Varying a nanobody against a KTSC domain-containing protein

A tryptophan on a helix is the landmark of this site on the target, a KTSC domain-containing protein. Its broad ring offers a nonpolar surface, while a nearby loop bearing an aspartate and a histidine offers hydrogen bonds. All structures and binding outcomes here are predicted by computation, and none is measured in an experiment.

Target sequence: MNKINVHSSMLATVGYDSQDRYLEVEFVKGGTYAYYNVPENVFQNLLKAKSLGQFMWANIIDHYAYKKIEKKKKSTKK

Starting nanobody sequence: EVQLLESGGGLVQPGGSLRLSCAASGFTFSDYAMSWVRQAPGKGPEWVSGILRDGGLIYYADSVKGRFTISRDNSKNTLYLQMNSLRAEDTAVYYCAKNPQYPSSGGNSYYRGQGTLVTVSS

In silico complex, binder last:
Amino acid sequence: MNKINVHSSMLATVGYDSQDRYLEVEFVKGGTYAYYNVPENVFQNLLKAKSLGQFMWANIIDHYAYKKIEKKKKSTKK
Amino acid sequence: EVQLLESGGGLVQPGGSLRLSCAASGFTFSDYAMSWVRQAPGKGPEWVSGILRDGGLIYYADSVKGRFTISRDNSKNTLYLQMNSLRAEDTAVYYCAKNPQYPSSGGNSYYRGQGTLVTVSS
Repeated sequence: MNKINVHSSMLATVGYDSQDRYLEVEFVKGGTYAYYNVPENVFQNLLKAKSLGQFMWANIIDHYAYKKIEKKKKSTKK
Repeated sequence: EVQLLESGGGLVQPGGSLRLSCAASGFTFSDYAMSWVRQAPGKGPEWVSGILRDGGLIYYADSVKGRFTISRDNSKNTLYLQMNSLRAEDTAVYYCAKNPQYPSSGGNSYYRGQGTLVTVSS
């Protein structure tokens, strides 16, 4: 799965796997979240949105099952 | 059935404060993210704030950052919005909002209550 650096005050990177319909979003603050069963057109619309943060809250958060990705063996560096 | 009931709106002078509440029922409140959405006369809906089920991610629109504070009390099934330093442009109907899980036709719908009117005028 290829990740894209995005130009957003809220999102740092976005990754999508069309085979599994799997979206991964790294937030600038708050960590990385996995979203499941996300249609490809929703991902494409996210990339085209004027505000990726508002798009996330309006169209993705809770619309799709999600989990926070925990990186258990990595310490966070400040 | 999802039920959301907003309260706490009213008429307030510029610079004043209001605290909005939203009573939720008909779903397991603690499992879902919640949002405050406002709609000013003649405008479309604006997501002004959101909070994940555990408070781990909080969102504020740039227009309200530093003035509004979202919170939730999962033991009371209640969502709150503390609004300080209110301005005339904050005048709107404020809605408590919950996104549906697993939408079959895509994600641009949401549940909301009747709303509570906030009017900021001198």

Numbering runs sequentially along each chain, without an antibody scheme. In the starting design, the target's Trp57 is surrounded by the binder's framework residue Trp47 and by residues from two binding loops: Ala33 in CDR1, and Leu52, Leu57 and Tyr59 in CDR2. The third loop, CDR3, lies along the target from Ile61 to Ala65. Each candidate is built from the running best and compared with it, beginning with this design.

Candidate 1. For the G56Y+Y102L variant, predicted binding deteriorates. The binder's Tyr102, in CDR3, rests on target Ala65 and pairs its backbone with target His63, while Gly56 in CDR2 only brushes the target. The variant has no reliable pose, so the cost could lie in the lost aromatic ring, the replaced glycine or both.

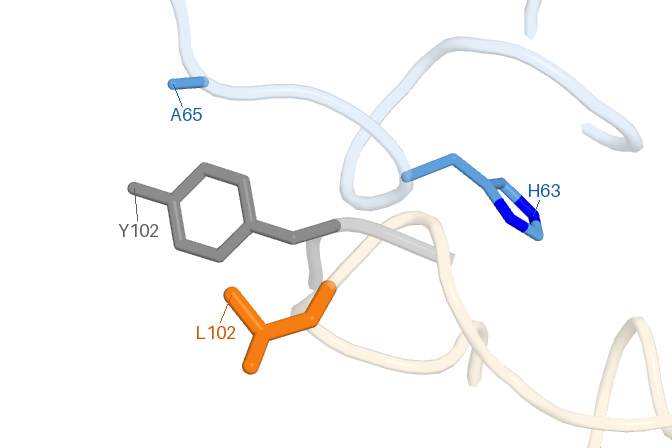
Y102L is shown with the old side chain in gray, the new one in orange, and target His63 and Ala65 in blue. Here and below, any dashes link polar atoms that lie close in one sampled model; the discussion ignores those that don't recur across predictions.

Candidate 2. Set against the running best, A33R+N99F is predicted to bind worse. Beforehand, the binder's small Ala33 sits against target Trp57, and its Asn99 hydrogen-bonds to the backbone of target Trp57 and Ile61. Arginine may crowd the tryptophan, and a phenylalanine side chain cannot make those bonds, but no trustworthy structure confirms either explanation.

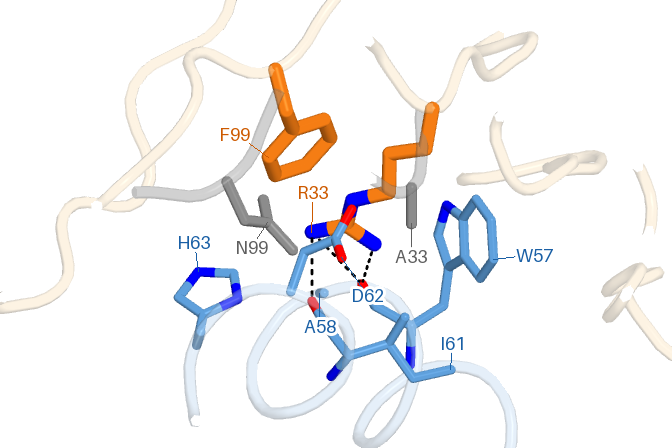
A33R+N99F is shown with target Trp57, Ala58, Ile61, Asp62 and His63.

Candidate 3. Carrying G50E+G56S, the modelled complex appears less stable than the running best. Both CDR2 glycines make only marginal contact, Gly50 with target Trp57 and Gly56 with target Gly30 and Tyr33. Glycine fits tight spaces and unusual backbone angles, which may matter here, although the variant's placement is uncertain.

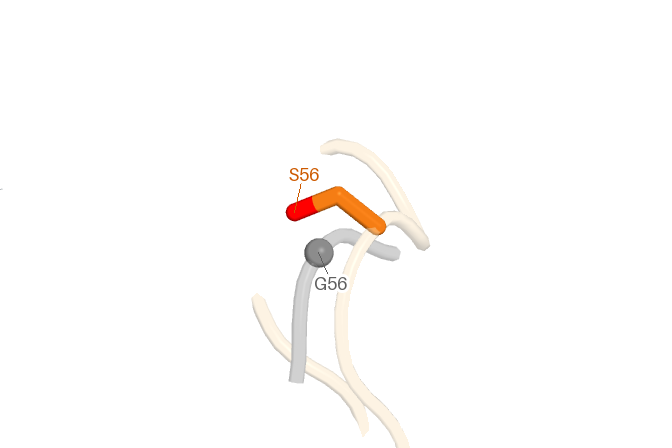
G56S is shown on the earlier design's pose, with no target residue near enough to draw.

Candidate 4. Consider S35V+R53H: relative to the running best, predicted affinity rises. In CDR2, Arg53 only grazes target Tyr66, whereas His53 hydrogen-bonds to it. Val35 in CDR1, like the serine, scarcely reaches target Trp57. Nearby packing shifts, with the binder's Leu57 trading target Met10 for Gly30 and Tyr33, and its Trp47 and Leu52 easing off target Trp57. The compact histidine's new bond plausibly helps, though neither swap is tested alone. Both are carried forward.

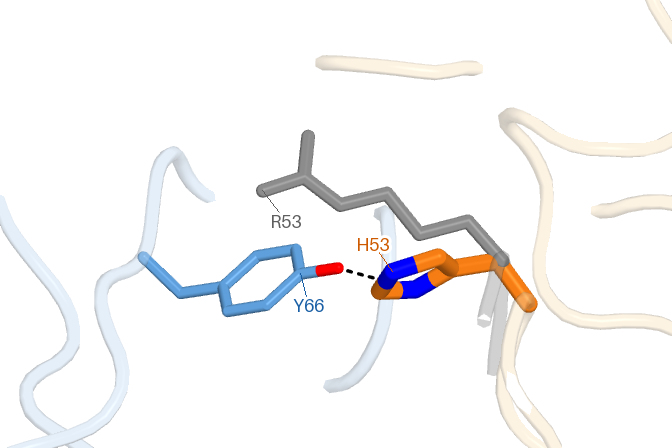
R53H is shown with target Tyr66.

Candidate 5. With G50F+Y102W, binding is expected to deteriorate sharply. The binder's Tyr102 now lies against target Tyr64 and Ala65 and shares a backbone hydrogen bond with target Asp62. A larger ring might disturb that fit, or phenylalanine might lack room beside target Trp57. No dependable pose emerges to decide between them.

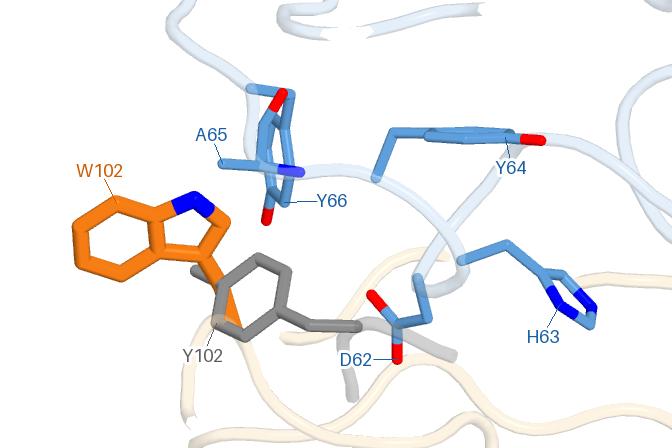
Y102W is laid onto the earlier design's pose, with target Asp62, His63, Tyr64, Ala65 and Tyr66.

Candidate 6. The prediction for I51W+I58W, compared with the running best, is far worse. Both CDR2 isoleucines hardly meet target Trp57, and Ile58 also skims target Met10, so there is little direct contact to lose. The variant cannot be placed with confidence. Two bulky rings may distort the segment that presents the binder's Leu52, Leu57 and Tyr59.

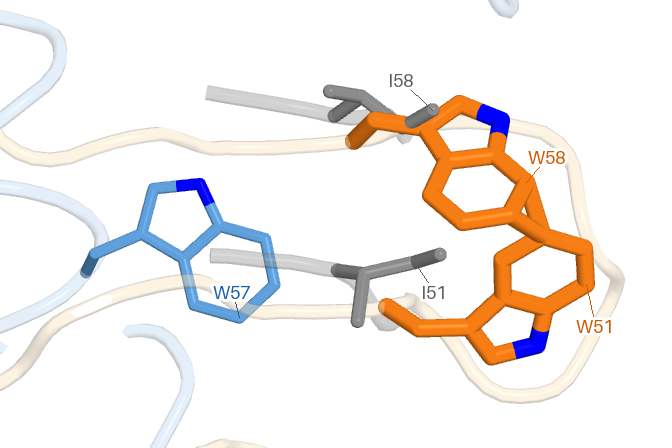
I51W+I58W is shown with target Trp57.

Candidate 7. With Y32P+P100D, the computed complex appears more stable than the running best. In CDR3, Pro100 leans on target His63, whereas Asp100 makes a backbone hydrogen bond to it. Replacing proline frees a backbone NH and loosens the chain, which may matter more than the added charge. Binder position 32 remains marginal to target Asp62, while the binder's Val35 now settles against target Trp57. The gain belongs to the pair, and both swaps join the running best.

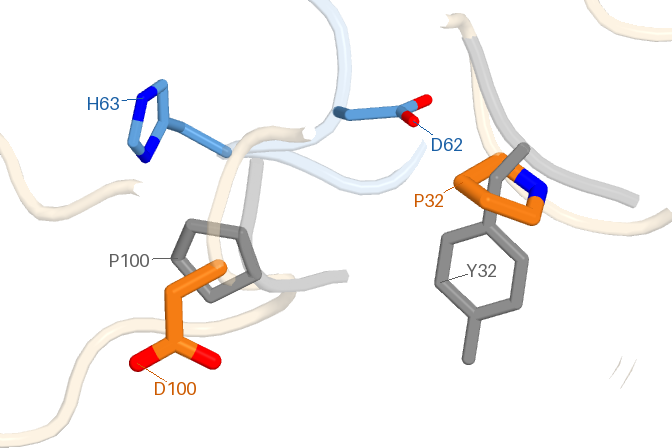
Y32P+P100D is shown with target Asp62 and His63.

Candidate 8. Take Q101Y+P103A: predicted affinity falls below that of the running best. The binder's Pro103 rests on target His63, but alanine keeps no lasting contact. Tyrosine at binder position 101 engages target Asp62 as faintly as glutamine does, and the binder's Leu57 loses target Tyr33. The proline may supply both packing surface and stiffness to CDR3.

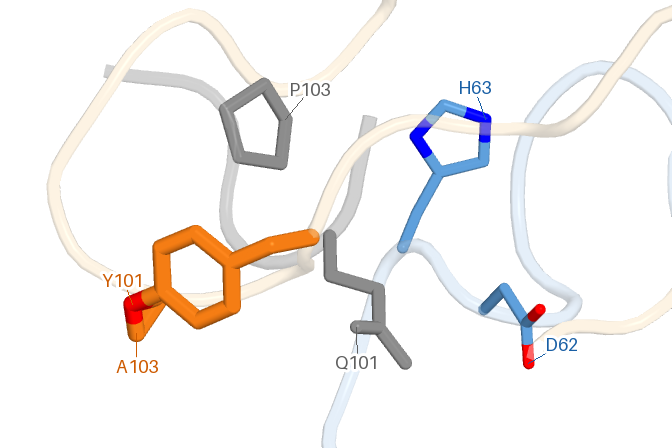
Q101Y+P103A is shown with target Asp62 and His63.

Candidate 9. For I51L+G56H, modelled binding deteriorates greatly. The binder's Ile51 and Gly56 sit at the fringe of the interface, and the variant has no convincing pose, so contacts do not explain the size of the loss. CDR2 may depend on isoleucine's branching or glycine's flexibility for its shape.

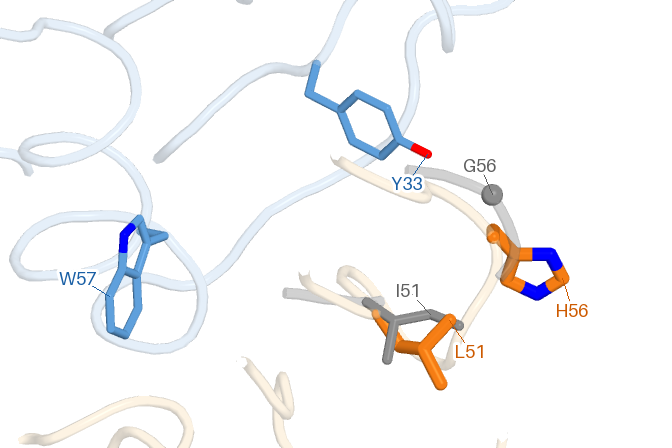
I51L+G56H is shown with target Tyr33 and Trp57.

Candidate 10. Against the running best, H53W+Q101N comes out worse in the prediction. The binder's Trp53 keeps the hydrogen bond to target Tyr66, and its Asn101, like glutamine, only brushes target Asp62. These contacts leave the decline unexplained, but they show that keeping a hydrogen bond does not guarantee an equally good design.

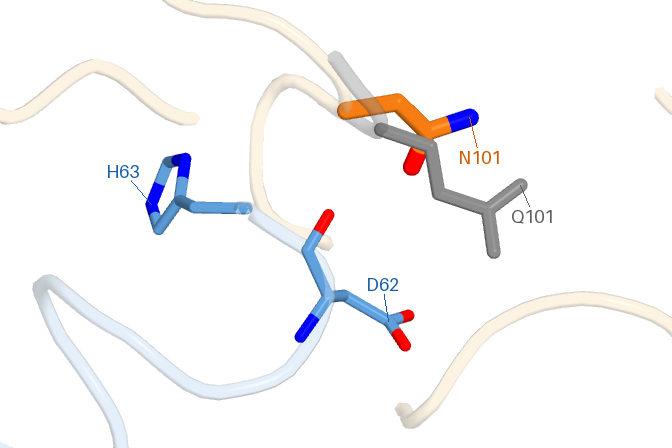
Q101N is shown with target Asp62 and His63.

Candidate 11. Carrying I51W+I58V, the predicted complex looks less stable than the running best. Both positions lose their faint contact with the target, and their neighbours rearrange. The binder's Leu52 gains target Ile61, and its His53 gains target Tyr33 and a hydrogen bond to target Tyr35. However, its Leu52 and Leu57 both leave target Tyr33, and its Trp47 leaves target Ala58. The isoleucines may therefore work indirectly, by positioning the residues that pack.

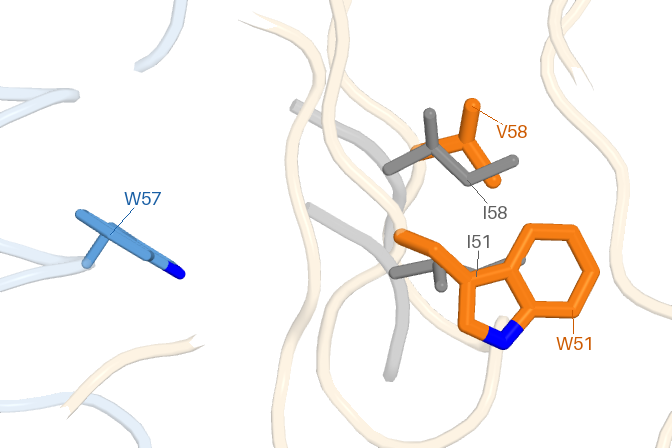
I51W+I58V is shown with target Trp57.

Candidate 12. Consider G50L+Y59S: expected affinity drops far below that of the running best. The binder's Tyr59 spreads across target Met10, Gly53, Gln54 and Trp57, a surface that serine is too small to cover. Leucine also adds bulk at binder position 50, near target Trp57. Either could be responsible, and the new arrangement is unresolved.

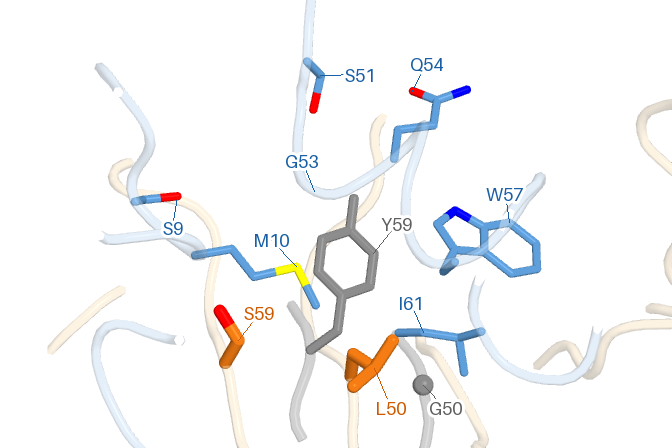
G50L+Y59S is shown with target residues including Met10, Gly53, Gln54 and Trp57.

Candidate 13. For the P32Y+V35I variant, predicted binding improves greatly. The restored Tyr32, like proline, scarcely meets target Asp62. Ile35 lies against target Trp57 as valine does, and its extra carbon may fill the space better. In CDR3, Tyr102 gains packing against target His63 and Tyr64 and a hydrogen bond to the backbone of target Asn59. The CDR1 swaps may thus help seat the neighbouring loop, though their shares cannot be separated. Both are carried forward.

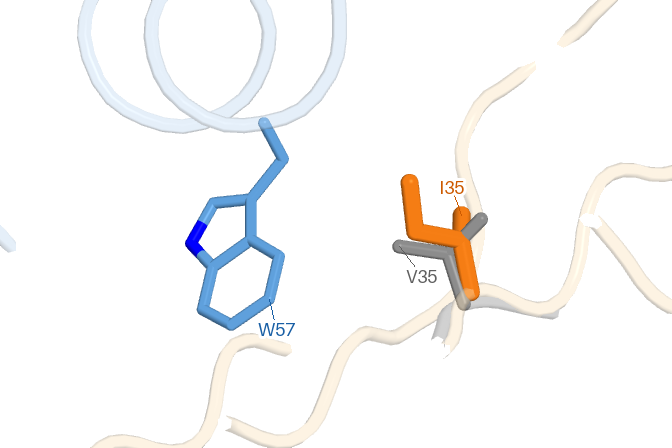
V35I is shown with target Trp57.

Candidate 14. N99K+Q101K is predicted to bind far worse than the running best. The binder's Asn99 hydrogen-bonds to target His63 and to the backbone of target Trp57 and Ile61, whereas lysine keeps only the Trp57 bond. Its Gln101 pairs backbones with target Asp62, against which Lys101 merely packs. The binder's Asp100 and Tyr102 also lose hydrogen bonds, although Tyr102 and Pro103 find other contacts. A short amide seems to suit this network better than long, positive side chains, despite the nearby target aspartate.

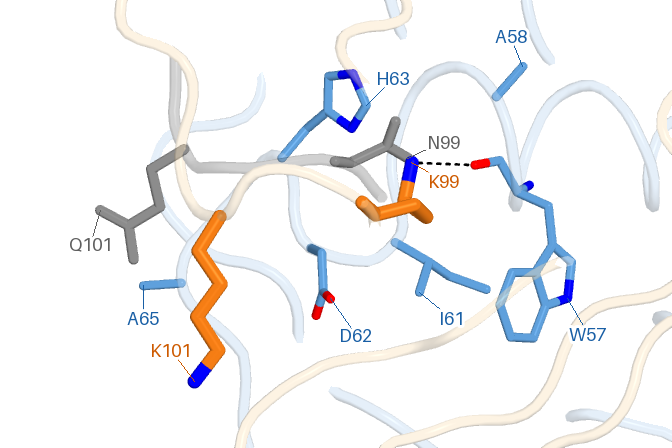
N99K+Q101K is shown with target Trp57, Ala58, Ile61, Asp62, His63 and Ala65.

Candidate 15. Bearing N99G+D100A, the modelled complex appears much less stable than the running best. Glycine removes the amide that ties binder position 99 to the target's helix and loop, and it may slacken CDR3. Alanine could in principle keep Asp100's backbone bond to target His63, but there is no credible pose in which to check.

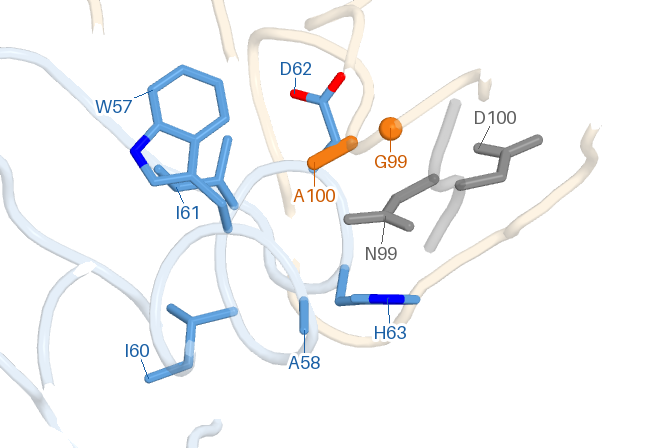
N99G+D100A is laid onto the earlier design's pose, with target residues including Trp57, Ile61, Asp62 and His63.

Candidate 16. Take A33H+G56Y: computed affinity is greatly lowered relative to the running best. The binder's Ala33 hydrogen-bonds through its backbone to target Asp62, an approach that may leave little room for a ring. Tyrosine could also strain CDR2 where Gly56 skirts target Gly30 and Tyr33. Both remain inferences, since the variant finds no well-defined position.

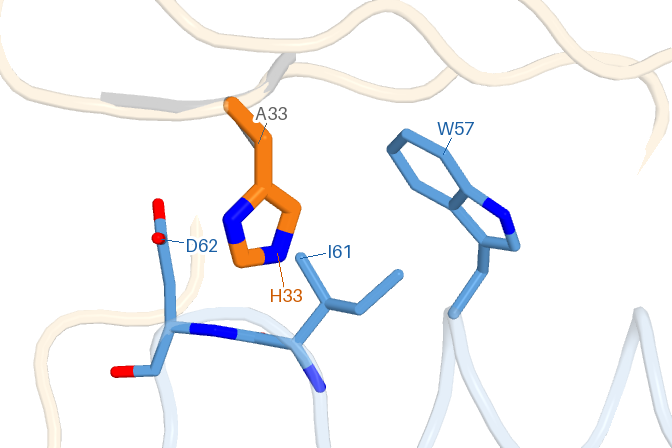
A33H is laid onto the earlier design's pose, with target Trp57, Ile61 and Asp62.

The best of the series is candidate 13. It differs from the start by S35I+R53H+P100D, has a confidently modelled interface, and is predicted to bind far better.

Final sequence: EVQLLESGGGLVQPGGSLRLSCAASGFTFSDYAMIWVRQAPGKGPEWVSGILHDGGLIYYADSVKGRFTISRDNSKNTLYLQMNSLRAEDTAVYYCAKNDQYPSSGGNSYYRGQGTLVTVSS

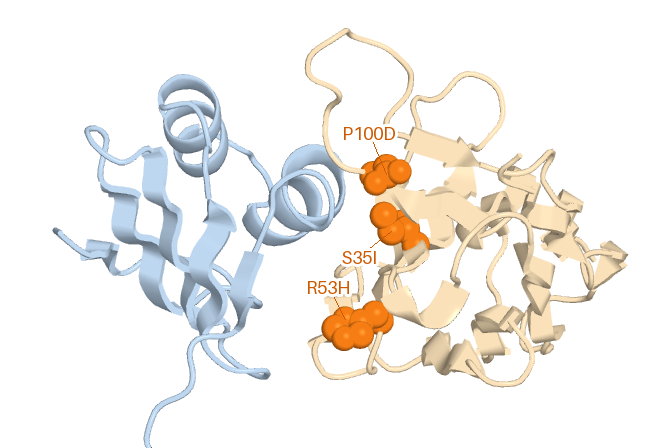
The whole final complex shows the target in pale blue and the binder in pale orange, with the side chains of S35I+R53H+P100D as orange spheres.

The predictions favor a binder that covers target Trp57 and its surroundings with well-fitted nonpolar surface. The binder's aliphatic Ile35 and Leu57 and aromatic Trp47 and Tyr59 meet the tryptophan, while its Leu52 covers target Tyr33. Polar side chains complete the patch, with binder His53 bonding to target Tyr66 and framework Lys65 to target Ser9.

Along the target's Asp62 and His63, the predictions favor close hydrogen bonding. On the binder, this means a short amide at 99, backbone bonds from Ala33, Asp100 and Gln101, and a tyrosine at 102 that both packs and bonds, followed by Pro103.

They disfavor designs that enlarge the binder's Ala33, replace its Gly50, Gly56 or Asn99, alter its Ile51 or Ile58, or shrink its Tyr59. Because every swap comes with a partner, these cautions are firmest at positions such as 50, 51, 56 and 99, where different pairings repeatedly lower predicted binding.